# Nanobody replacements against a VapC family toxin

The target is a type II toxin-antitoxin system VapC family toxin from Betaproteobacteria.

Target sequence: MPLLDASAILAYLHGEPGWQAVEPAILDGSAYASPVNVAEVLGKLIDRGVPPDDAQASLAILDLKPLPFAAQEATETARLRAQTRSRGLSLGDRACLATARLHGMAVVTADRVWLDLADSLRLDIQCIRPDASASH

Starting nanobody, numbered sequentially along the chain: EVQLVESGGGLVQPGGSLRLSCTASGMTALVKAIGWYRQAPGNQRELAATIRPGEPPKYADSVKGRFTISRDKNTVYLQMNSLKPEDTAVYYCHLSRYVLDEGILDYWGQGTQVTVSS

Predicted complex (target, then binder):
């Protein structure tokens, strides 16, 4: 029951490294997404020159299961700000993590920094990217 | 990178039916159009049927009412009914998609032979 963040969805759509890890949940219909992250994905596709109708249609085909983003998600998103301030997470990142906590869901992301938060947030976080070698 | 795998072609009598399928990993990613083209011997490749996401399917006049294109995630199908000898051709799966920093790219399958004869 994976909740995809914007980076995981974009990696799949663009064919970025690790995208294959996302595809099974797309194909079997088990992938979820917050509407906050869907909006973020659409905006980024449009910024990169995909016509808006094509971006919307392409995302609709993924058939991501929506989750509500209402008062309790908004409150939890704000609660996470203190716990994540030093990591530079966006509002959309915090919305994804908050939604996962409220619904007891595993998170799938392309951002390895999120793995450092798994224990403190008590979340199951999977990163789709291969382990990047440090460059000195 | 994208590999389109067609199946379902073969030999069939006039009036018969065939169902073609085409599968590709990542076919759902930023699709502009997906469909089927065909090429009879000595002719140029021509569109048979296509889907643009969010729009109704489009068909060549020569196949309207007999062919139906449909899609299920990474698989696209062409149901061909009331087949005629004129439908004899190699049928190619076609994918047009947006590729980051490259614009729109087209991908073609290897083709599957459809032969309609007595």
């Amino acid at each position: 029951m994976p909740l995809l963040d914007a980076s995981a969805i974009l990696a799949y759509l663009h064919g970025e490294p690790g995208w294959q890890a996302v595809e099974p949940a797309i194909l079997d219909g088990s992938a979820y997404a917050s509407p906050v992250n869907v909006a973020e994905v659409l905006g980024k596709l449009i910024d990169r020159g995909v016509p808006p109708d094509d971006a919307q249609a392409s995302l609709a085909i993924l058939d991501l299961k929506p989750l509500p983003f209402a008062a309790q998600e908004a409150t939890e998103t704000a609660r996470l700000r203190a716990q994540t301030r030093s990591r530079g997470l966006s509002l959309g990142d915090r919305a994804c993590l908050a939604t996962a906590r409220l619904h007891g869901m595993a998170v799938v992301t392309a951002d390895r920094v999120w793995l450092d938060l798994a224990d403190s947030l008590r979340l199951d976080i999977q990163c789709i990217r291969p382990d990047a070698s440090a460059s000195h | 990178e994208v590999q389109l795998v067609e199946s379902g072609g073969g030999l069939v009598q006039p009036g018969g039916s065939l169902r073609l399928s085409c599968t590709a990993s990542g076919m759902t990613a930023l699709v502009k159009a997906i469909g089927w083209y065909r090429q009879a011997p000595g002719n140029q490749r021509e569109l048979a049927a296509t889907i643009r996401p969010g729009e109704p399917p489009k068909y060549a006049d020569s196949v309207k009412g007999r062919f139906t294109i449909s899609r299920d995630k990474n698989t696209v199908y062409l149901q061909m009914n009331s087949l005629k000898p004129e439908d004899t051709a190699v049928y190619y799966c076609h994918l047009s998609r947006y590729v980051l920093d490259e614009g729109i790219l087209d991908y073609w399958g290897q083709g599957t032979q459809v032969t309609v004869s007595s």

All structures and binding effects here are computed rather than measured, and may be mistaken.

## Gly26→Arg and Val31→Asp

In the binder's CDR1, Gly26 makes a backbone hydrogen bond to target Glu23, and Val31 grazes target Ser58. Predicted affinity after these replacements is far lower than for the parent sequence, here the starting nanobody. No reliable pose emerges, so we cannot tell which new charge is at fault.

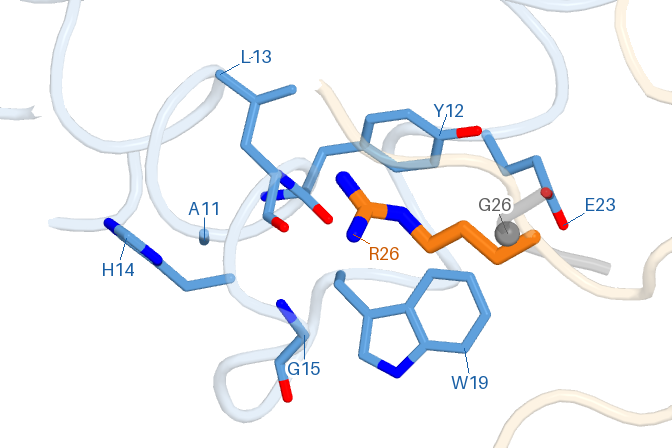
Gly26→Arg laid onto the parent pose near target Tyr12, Trp19 and Glu23, with the old side chain gray, the new one orange and target residues blue. Each close-up shows one of several predicted models, with close polar atoms joined by dashes; some don't hold up in repeat predictions, and the text doesn't count them.

## Thr28→Ile and Leu30→Pro

Binder Thr28 hydrogen-bonds to target Tyr12 and rests on Ile61, while binder Leu30 lies against target Leu13 and Leu45. In the model, this mutant badly underperforms the parent and finds no convincing placement. Losing the hydroxyl could matter, as could proline's restriction of the CDR1 backbone.

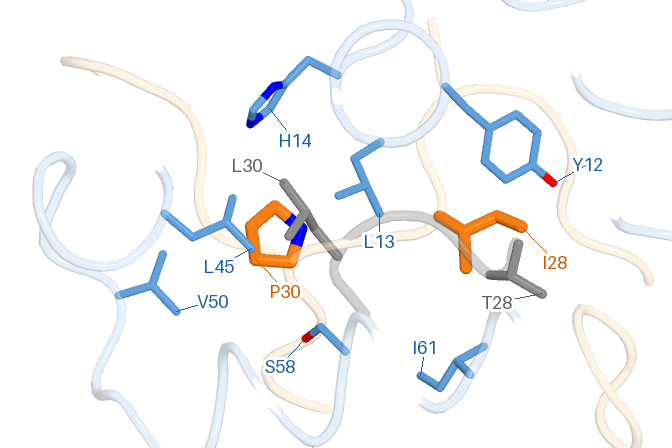
Thr28→Ile and Leu30→Pro beside target Tyr12, Leu13, Leu45 and Ile61.

## Gly26→Asp and Leu30→Arg

These replacements put charges at the binder's backbone contact with target Glu23 and its nonpolar contact with target Leu13 and Leu45. Our calculations indicate that they strongly disfavor the complex, leaving the pose uncertain. An acid near glutamate and an arginine among leucines are both plausible liabilities.

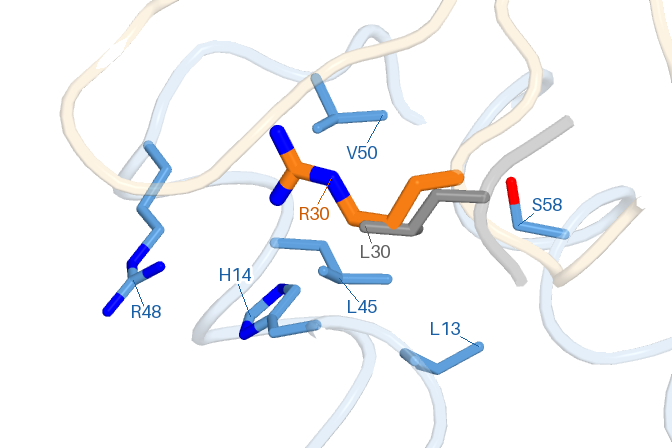
Leu30→Arg near target Leu13, Leu45 and Val50.

## Gly54→Ile and Asp101→Ile

Binder Gly54, in CDR2, just brushes target Ala57, and Asp101, in CDR3, forms a salt bridge with target Arg48. The pair looks binding-neutral in the prediction, and the parent stays. Ile54 meets target Asp53 and Ala57, while Ile101 holds no lasting contact. Either the new packing offsets the lost bridge, or neither matters much.

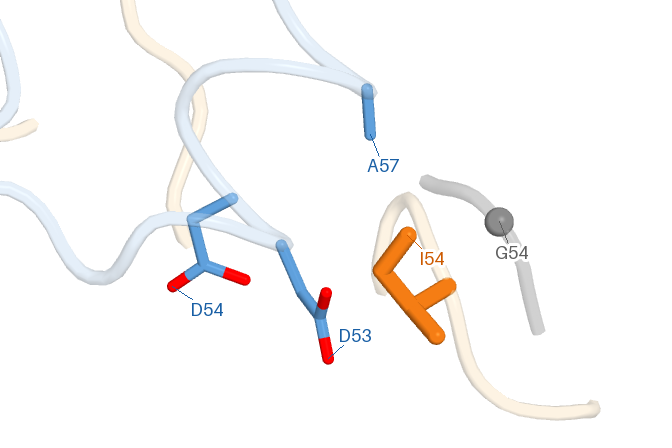
Gly54→Ile beside target Asp53, Asp54 and Ala57.

## Leu30→Phe, Gly54→Ala, Leu100→Asp and Asp101→Glu

Binder Leu30 touches target Leu13 and Leu45, and Gly54 skims target Ala57. Binder Leu100 leans on target His14 and Arg48, with Asp101 pairing with that arginine. Computed affinity comes out lower, with no dependable pose. Phenylalanine may crowd the leucine site, but the replacements cannot be separated.

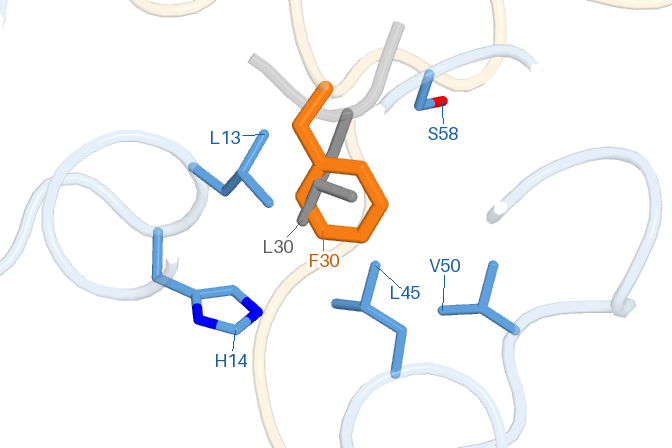
Leu30→Phe near target Leu13, Leu45 and Val50.

## Leu100→Ala and Asp101→Gly

This mutant trims the CDR3 side chains that engage target His14 and Arg48. It is predicted to perform like the parent, which we keep. Ala100 still reaches target His14, but Gly101 makes no persistent contact. The Arg48 interactions therefore seem dispensable in this background.

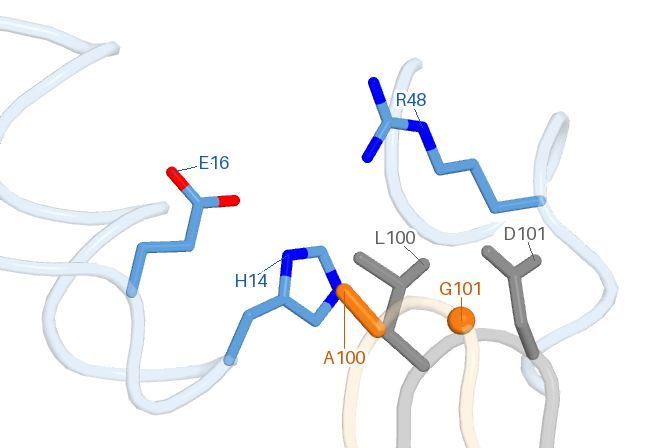
Leu100→Ala and Asp101→Gly near target His14, Glu16 and Arg48.

## Gly26→Trp, Thr28→Tyr, Gly54→Leu and Tyr98→Trp

Binder Gly26 bonds to target Glu23, Thr28 contacts target Tyr12 and Ile61, and Gly54 grazes target Ala57. Binder Tyr98 covers target Val50, Pro51 and Asp54, hydrogen-bonding to the last. The calculations strongly favor complex formation by this mutant, and it becomes the parent sequence.

Trp26 spreads across target Tyr12, Leu13, His14, Gly15 and Trp19 and hydrogen-bonds to the Tyr12 backbone. Tyr28 fits against target Tyr12, Leu27, Ile61 and Leu62, Leu54 meets target Ala57 and Ala60, and Trp98 keeps the tyrosine's contacts. Binder Leu100 also reaches target Leu45, and Asp101 adds a backbone hydrogen bond to target Arg48, while framework Ser25 and Lys73 lose their hydrogen bonds. Burying more nonpolar surface probably explains the gain, though no single replacement can claim it.

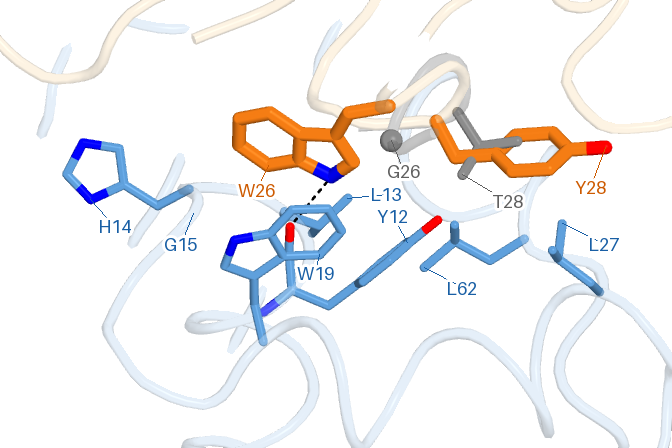
Gly26→Trp and Thr28→Tyr among target Tyr12, Leu13, Trp19, Leu27 and Leu62.

## Trp26→Phe, Ala29→Met, Val31→Gln and Leu54→Trp

Binder Trp26 covers the target's Tyr12–Trp19 patch, Ala29 and Val31 graze target Leu13 and Ser58 respectively, and Leu54 contacts target Ala57 and Ala60. These replacements appear very harmful to predicted binding, and the pose is unresolved. Phenylalanine lacks the indole's hydrogen-bond donor, and the other, larger side chains may not fit.

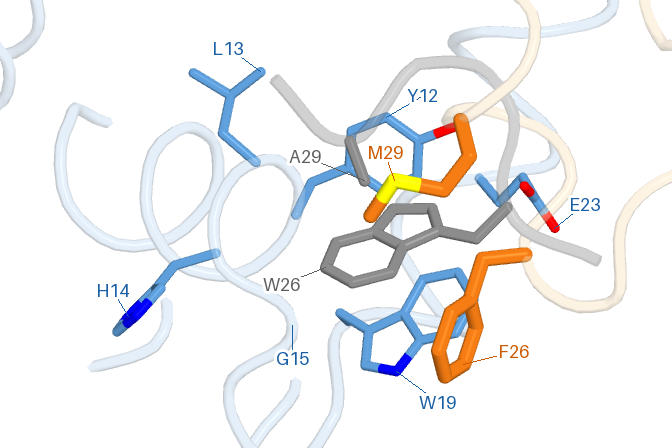
Trp26→Phe and Ala29→Met laid onto the parent pose near target Tyr12, Leu13 and Trp19.

## Trp26→Gly and Trp98→Asp

One binder tryptophan lies on the target's Tyr12–Trp19 patch, the other on target Val50, Pro51 and Asp54. Predicted affinity falls sharply, and no credible pose remains. Removing both rings presumably costs much packing, and Asp98 may repel target Asp54.

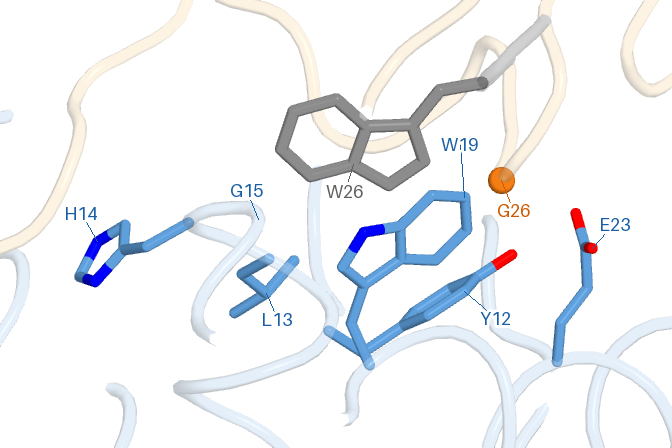
Trp26→Gly near target Tyr12, His14 and Trp19.

## Trp98→Tyr and Asp101→Gly

Binder Trp98 contacts target Val50, Pro51 and Asp54, and Asp101 holds target Arg48 through both side chain and backbone. The modelled mutant falls far short of the parent. Tyr98 preserves the tryptophan's contacts, but Gly101 lets go of the target. Binder Trp26 also loses its hydrogen bond, and Leu100 its contact with target Leu45. Glycine at 101 was tolerated earlier alongside Tyr98, so its cost may depend on the surrounding sequence.

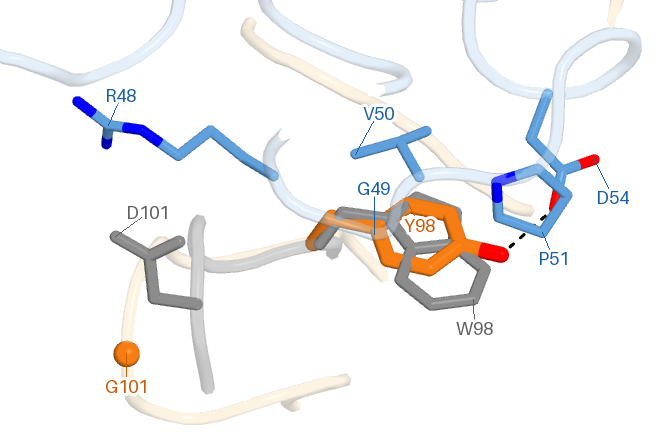
Trp98→Tyr and Asp101→Gly near target Arg48, Val50, Pro51 and Asp54.

## Ala29→Val and Leu54→Ser

Binder Ala29 scarcely reaches target Leu13, while Leu54 rests on target Ala57 and Ala60. Our calculations weigh heavily against this complex. Val29 now packs against target Leu13, and Ser54 touches target Asp53 and hydrogen-bonds to Asp54. However, binder Trp26 loses target Leu13 and His14, and Arg97 loses its hydrogen bond to the target Leu13 backbone. The new contacts may come at the expense of more valuable ones.

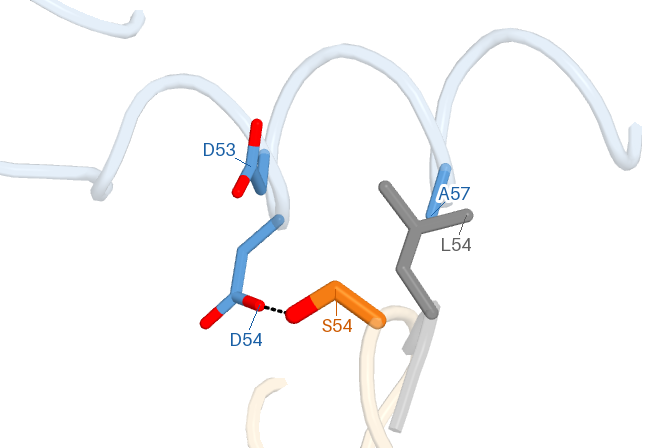
Leu54→Ser near target Asp53, Asp54 and Ala57, with the parent binder laid onto the mutant pose.

## Ala29→Gly and Pro53→Tyr

Binder Ala29 grazes target Leu13, and Pro53, in CDR2, sits on target Ile61. This pair looks helpful to predicted binding and is carried forward as the parent sequence. Tyr53 lies along target Asp54, Ala57, Ser58 and Ile61, hydrogen-bonding to Asp54, while Gly29 only skims the target.

Binder Lys32 gains a salt bridge to target Asp54, Asn74 bonds to target Glu23, and Leu54 trades target Ala57 for Ile61. Binder Tyr28 and Leu100 give up target Leu62 and Leu45 respectively. Tyrosine plausibly suits this partly polar, partly hydrophobic helix face, although the glycine may contribute too.

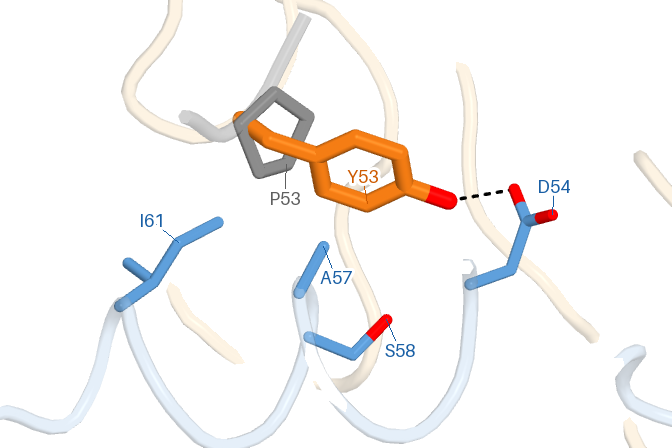
Pro53→Tyr beside target Asp54, Ala57, Ser58 and Ile61.

## Trp26→Gly, Tyr28→Ile, Trp98→Tyr and Asp101→Gly

Binder Trp26 and Tyr28 cover the target surface around Tyr12, Trp98 lies on target Val50, Pro51 and Asp54, and Asp101 pairs with target Arg48. Computed affinity is much lower, with no trustworthy pose. Weakening CDR1 and CDR3 together probably leaves too little to hold the nanobody in place.

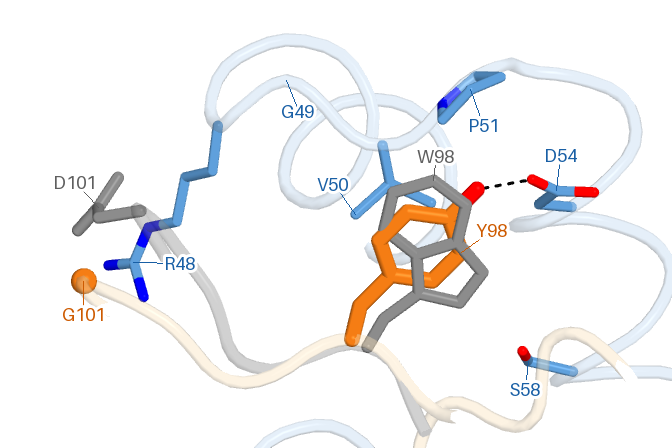
Trp98→Tyr and Asp101→Gly near target Arg48, Val50, Pro51 and Asp54.

## Tyr28→Leu, Gly29→Leu, Tyr53→Phe and Arg97→Leu

Binder Tyr28 contacts target Tyr12, Leu27 and Ile61, and Gly29 brushes target Tyr12 and Leu13. Binder Tyr53 and Arg97 hydrogen-bond to target Asp54 and the Leu13 backbone respectively. The mutant is predicted to do far worse than the parent, and its placement is uncertain. Lost hydrogen-bond donors or crowding at position 29 could be responsible.

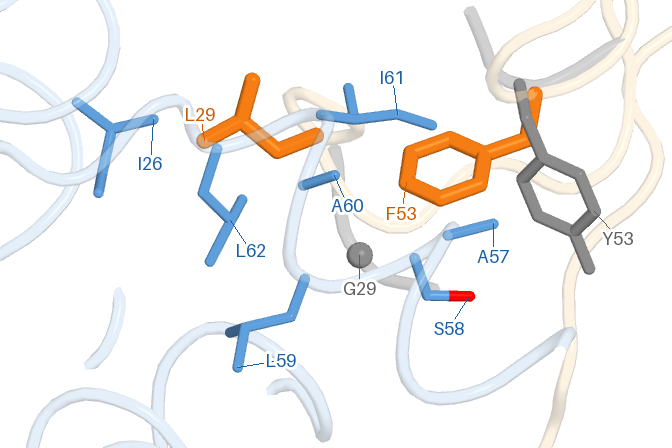
Tyr53→Phe and Gly29→Leu laid onto the parent pose, with target Ala57, Ser58, Ile61 and Leu62 drawn.

## Tyr28→Leu and Leu30→Val

Binder Tyr28 sits against target Tyr12, Leu27 and Ile61, and Leu30 against target Leu13 and Leu45. The calculations strongly disfavor this complex, and the pose shifts. Leu28 has no stable contact, Val30 touches target Leu13 and Val50, and binder Trp26 leaves target Tyr12 and Leu13. New contacts from binder Val31 and Arg52 do not compensate. Side-chain size and shape seem to matter here, beyond hydrophobicity alone.

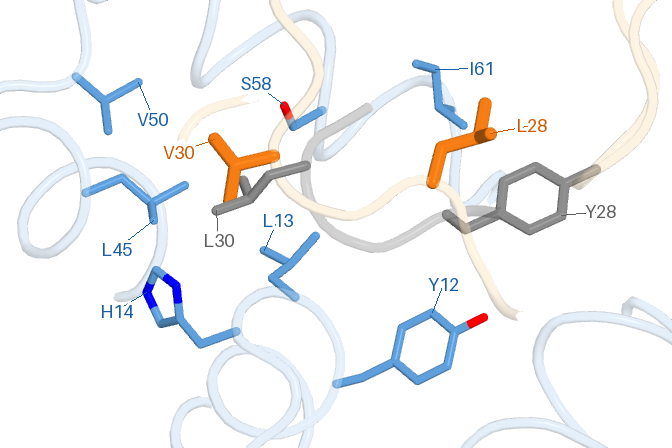
Tyr28→Leu and Leu30→Val near target Tyr12, Leu13, Leu45 and Ile61.

## Trp26→Gly and Tyr28→Ile

These binder rings cover the target's Tyr12–Trp19 patch and neighboring Leu27 and Ile61. Replacing them appears to hurt predicted binding severely. Gly26 only grazes target Trp19 and Glu23, and Ile28 hardly reaches target Tyr12. Binder Tyr53 also loses target Asp54 and Ser58, suggesting that the CDR1 rings help seat CDR2.

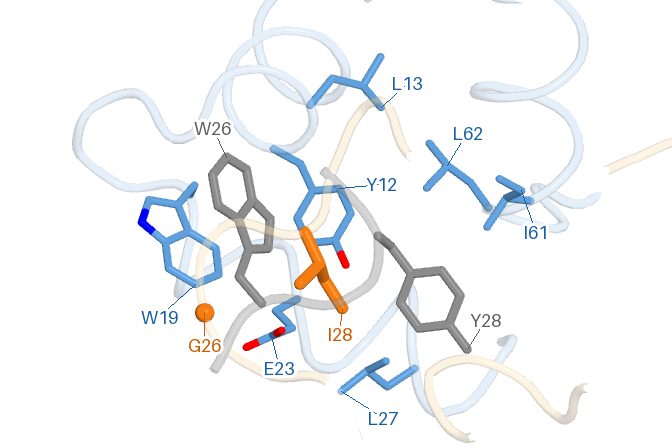
Trp26→Gly and Tyr28→Ile near target Tyr12, Trp19, Leu27 and Ile61.

## Tyr28→Arg, Tyr53→Arg, Trp98→Tyr and Leu100→Thr

Binder Tyr28 and Tyr53 share target Ile61, Trp98 covers target Val50 and Pro51, and Leu100 meets target His14 and Arg48. Predicted affinity turns out far lower, and no reliable pose is found. Arginines may be poor substitutes for rings around Ile61, though the CDR3 replacements could also contribute.

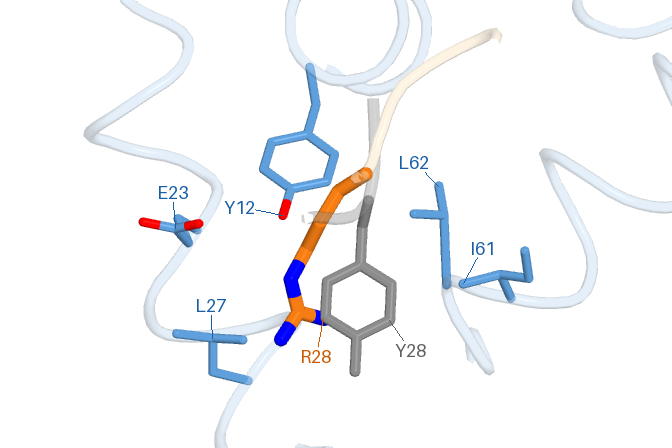
Tyr28→Arg near target Tyr12, Glu23, Leu27 and Ile61.

## What the predictions favor

The best design carries Gly26→Trp, Thr28→Tyr, Ala29→Gly, Pro53→Tyr, Gly54→Leu and Tyr98→Trp. It is predicted to bind far better than the starting nanobody, with a confidently modelled interface.

Final sequence: EVQLVESGGGLVQPGGSLRLSCTASWMYGLVKAIGWYRQAPGNQRELAATIRYLEPPKYADSVKGRFTISRDKNTVYLQMNSLKPEDTAVYYCHLSRWVLDEGILDYWGQGTQVTVSS

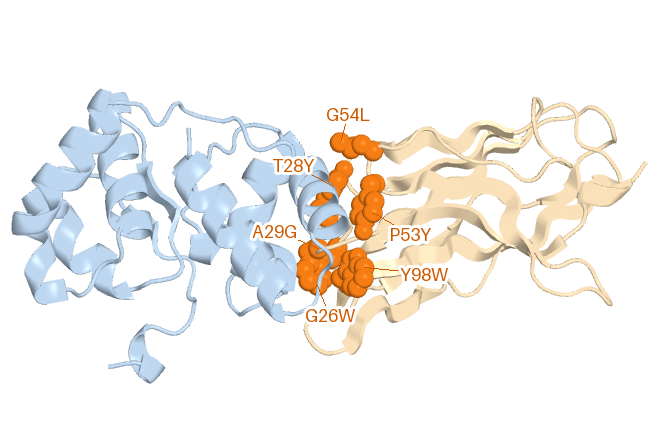
The final complex, with the target pale blue, the binder pale orange and side chains that differ from the start as orange spheres.

The predictions favor broad aromatic coverage of this target's helices. In CDR1, that means tryptophan at 26 on the target's Tyr12–Trp19 patch, tyrosine at 28 against target Leu27 and Ile61, a small residue at 29, and leucine at 30 against target Leu13 and Leu45. Binder Tyr53 and Leu54 cover the target helix around Ile61, and Trp98 covers target Val50 and Pro51.

Polar contacts supplement this packing: binder Lys32 and Tyr53 with target Asp54, Asn74 with target Glu23, Arg97 with the target Leu13 backbone, and Asp101 with target Arg48, whose value seems to depend on context.

The calculations argue against shrinking the CDR1 rings, disturbing Leu30, enlarging position 29 or placing charges on the nonpolar patches. Because replacements were always made in groups, these preferences are firmer for the combinations than for any single residue.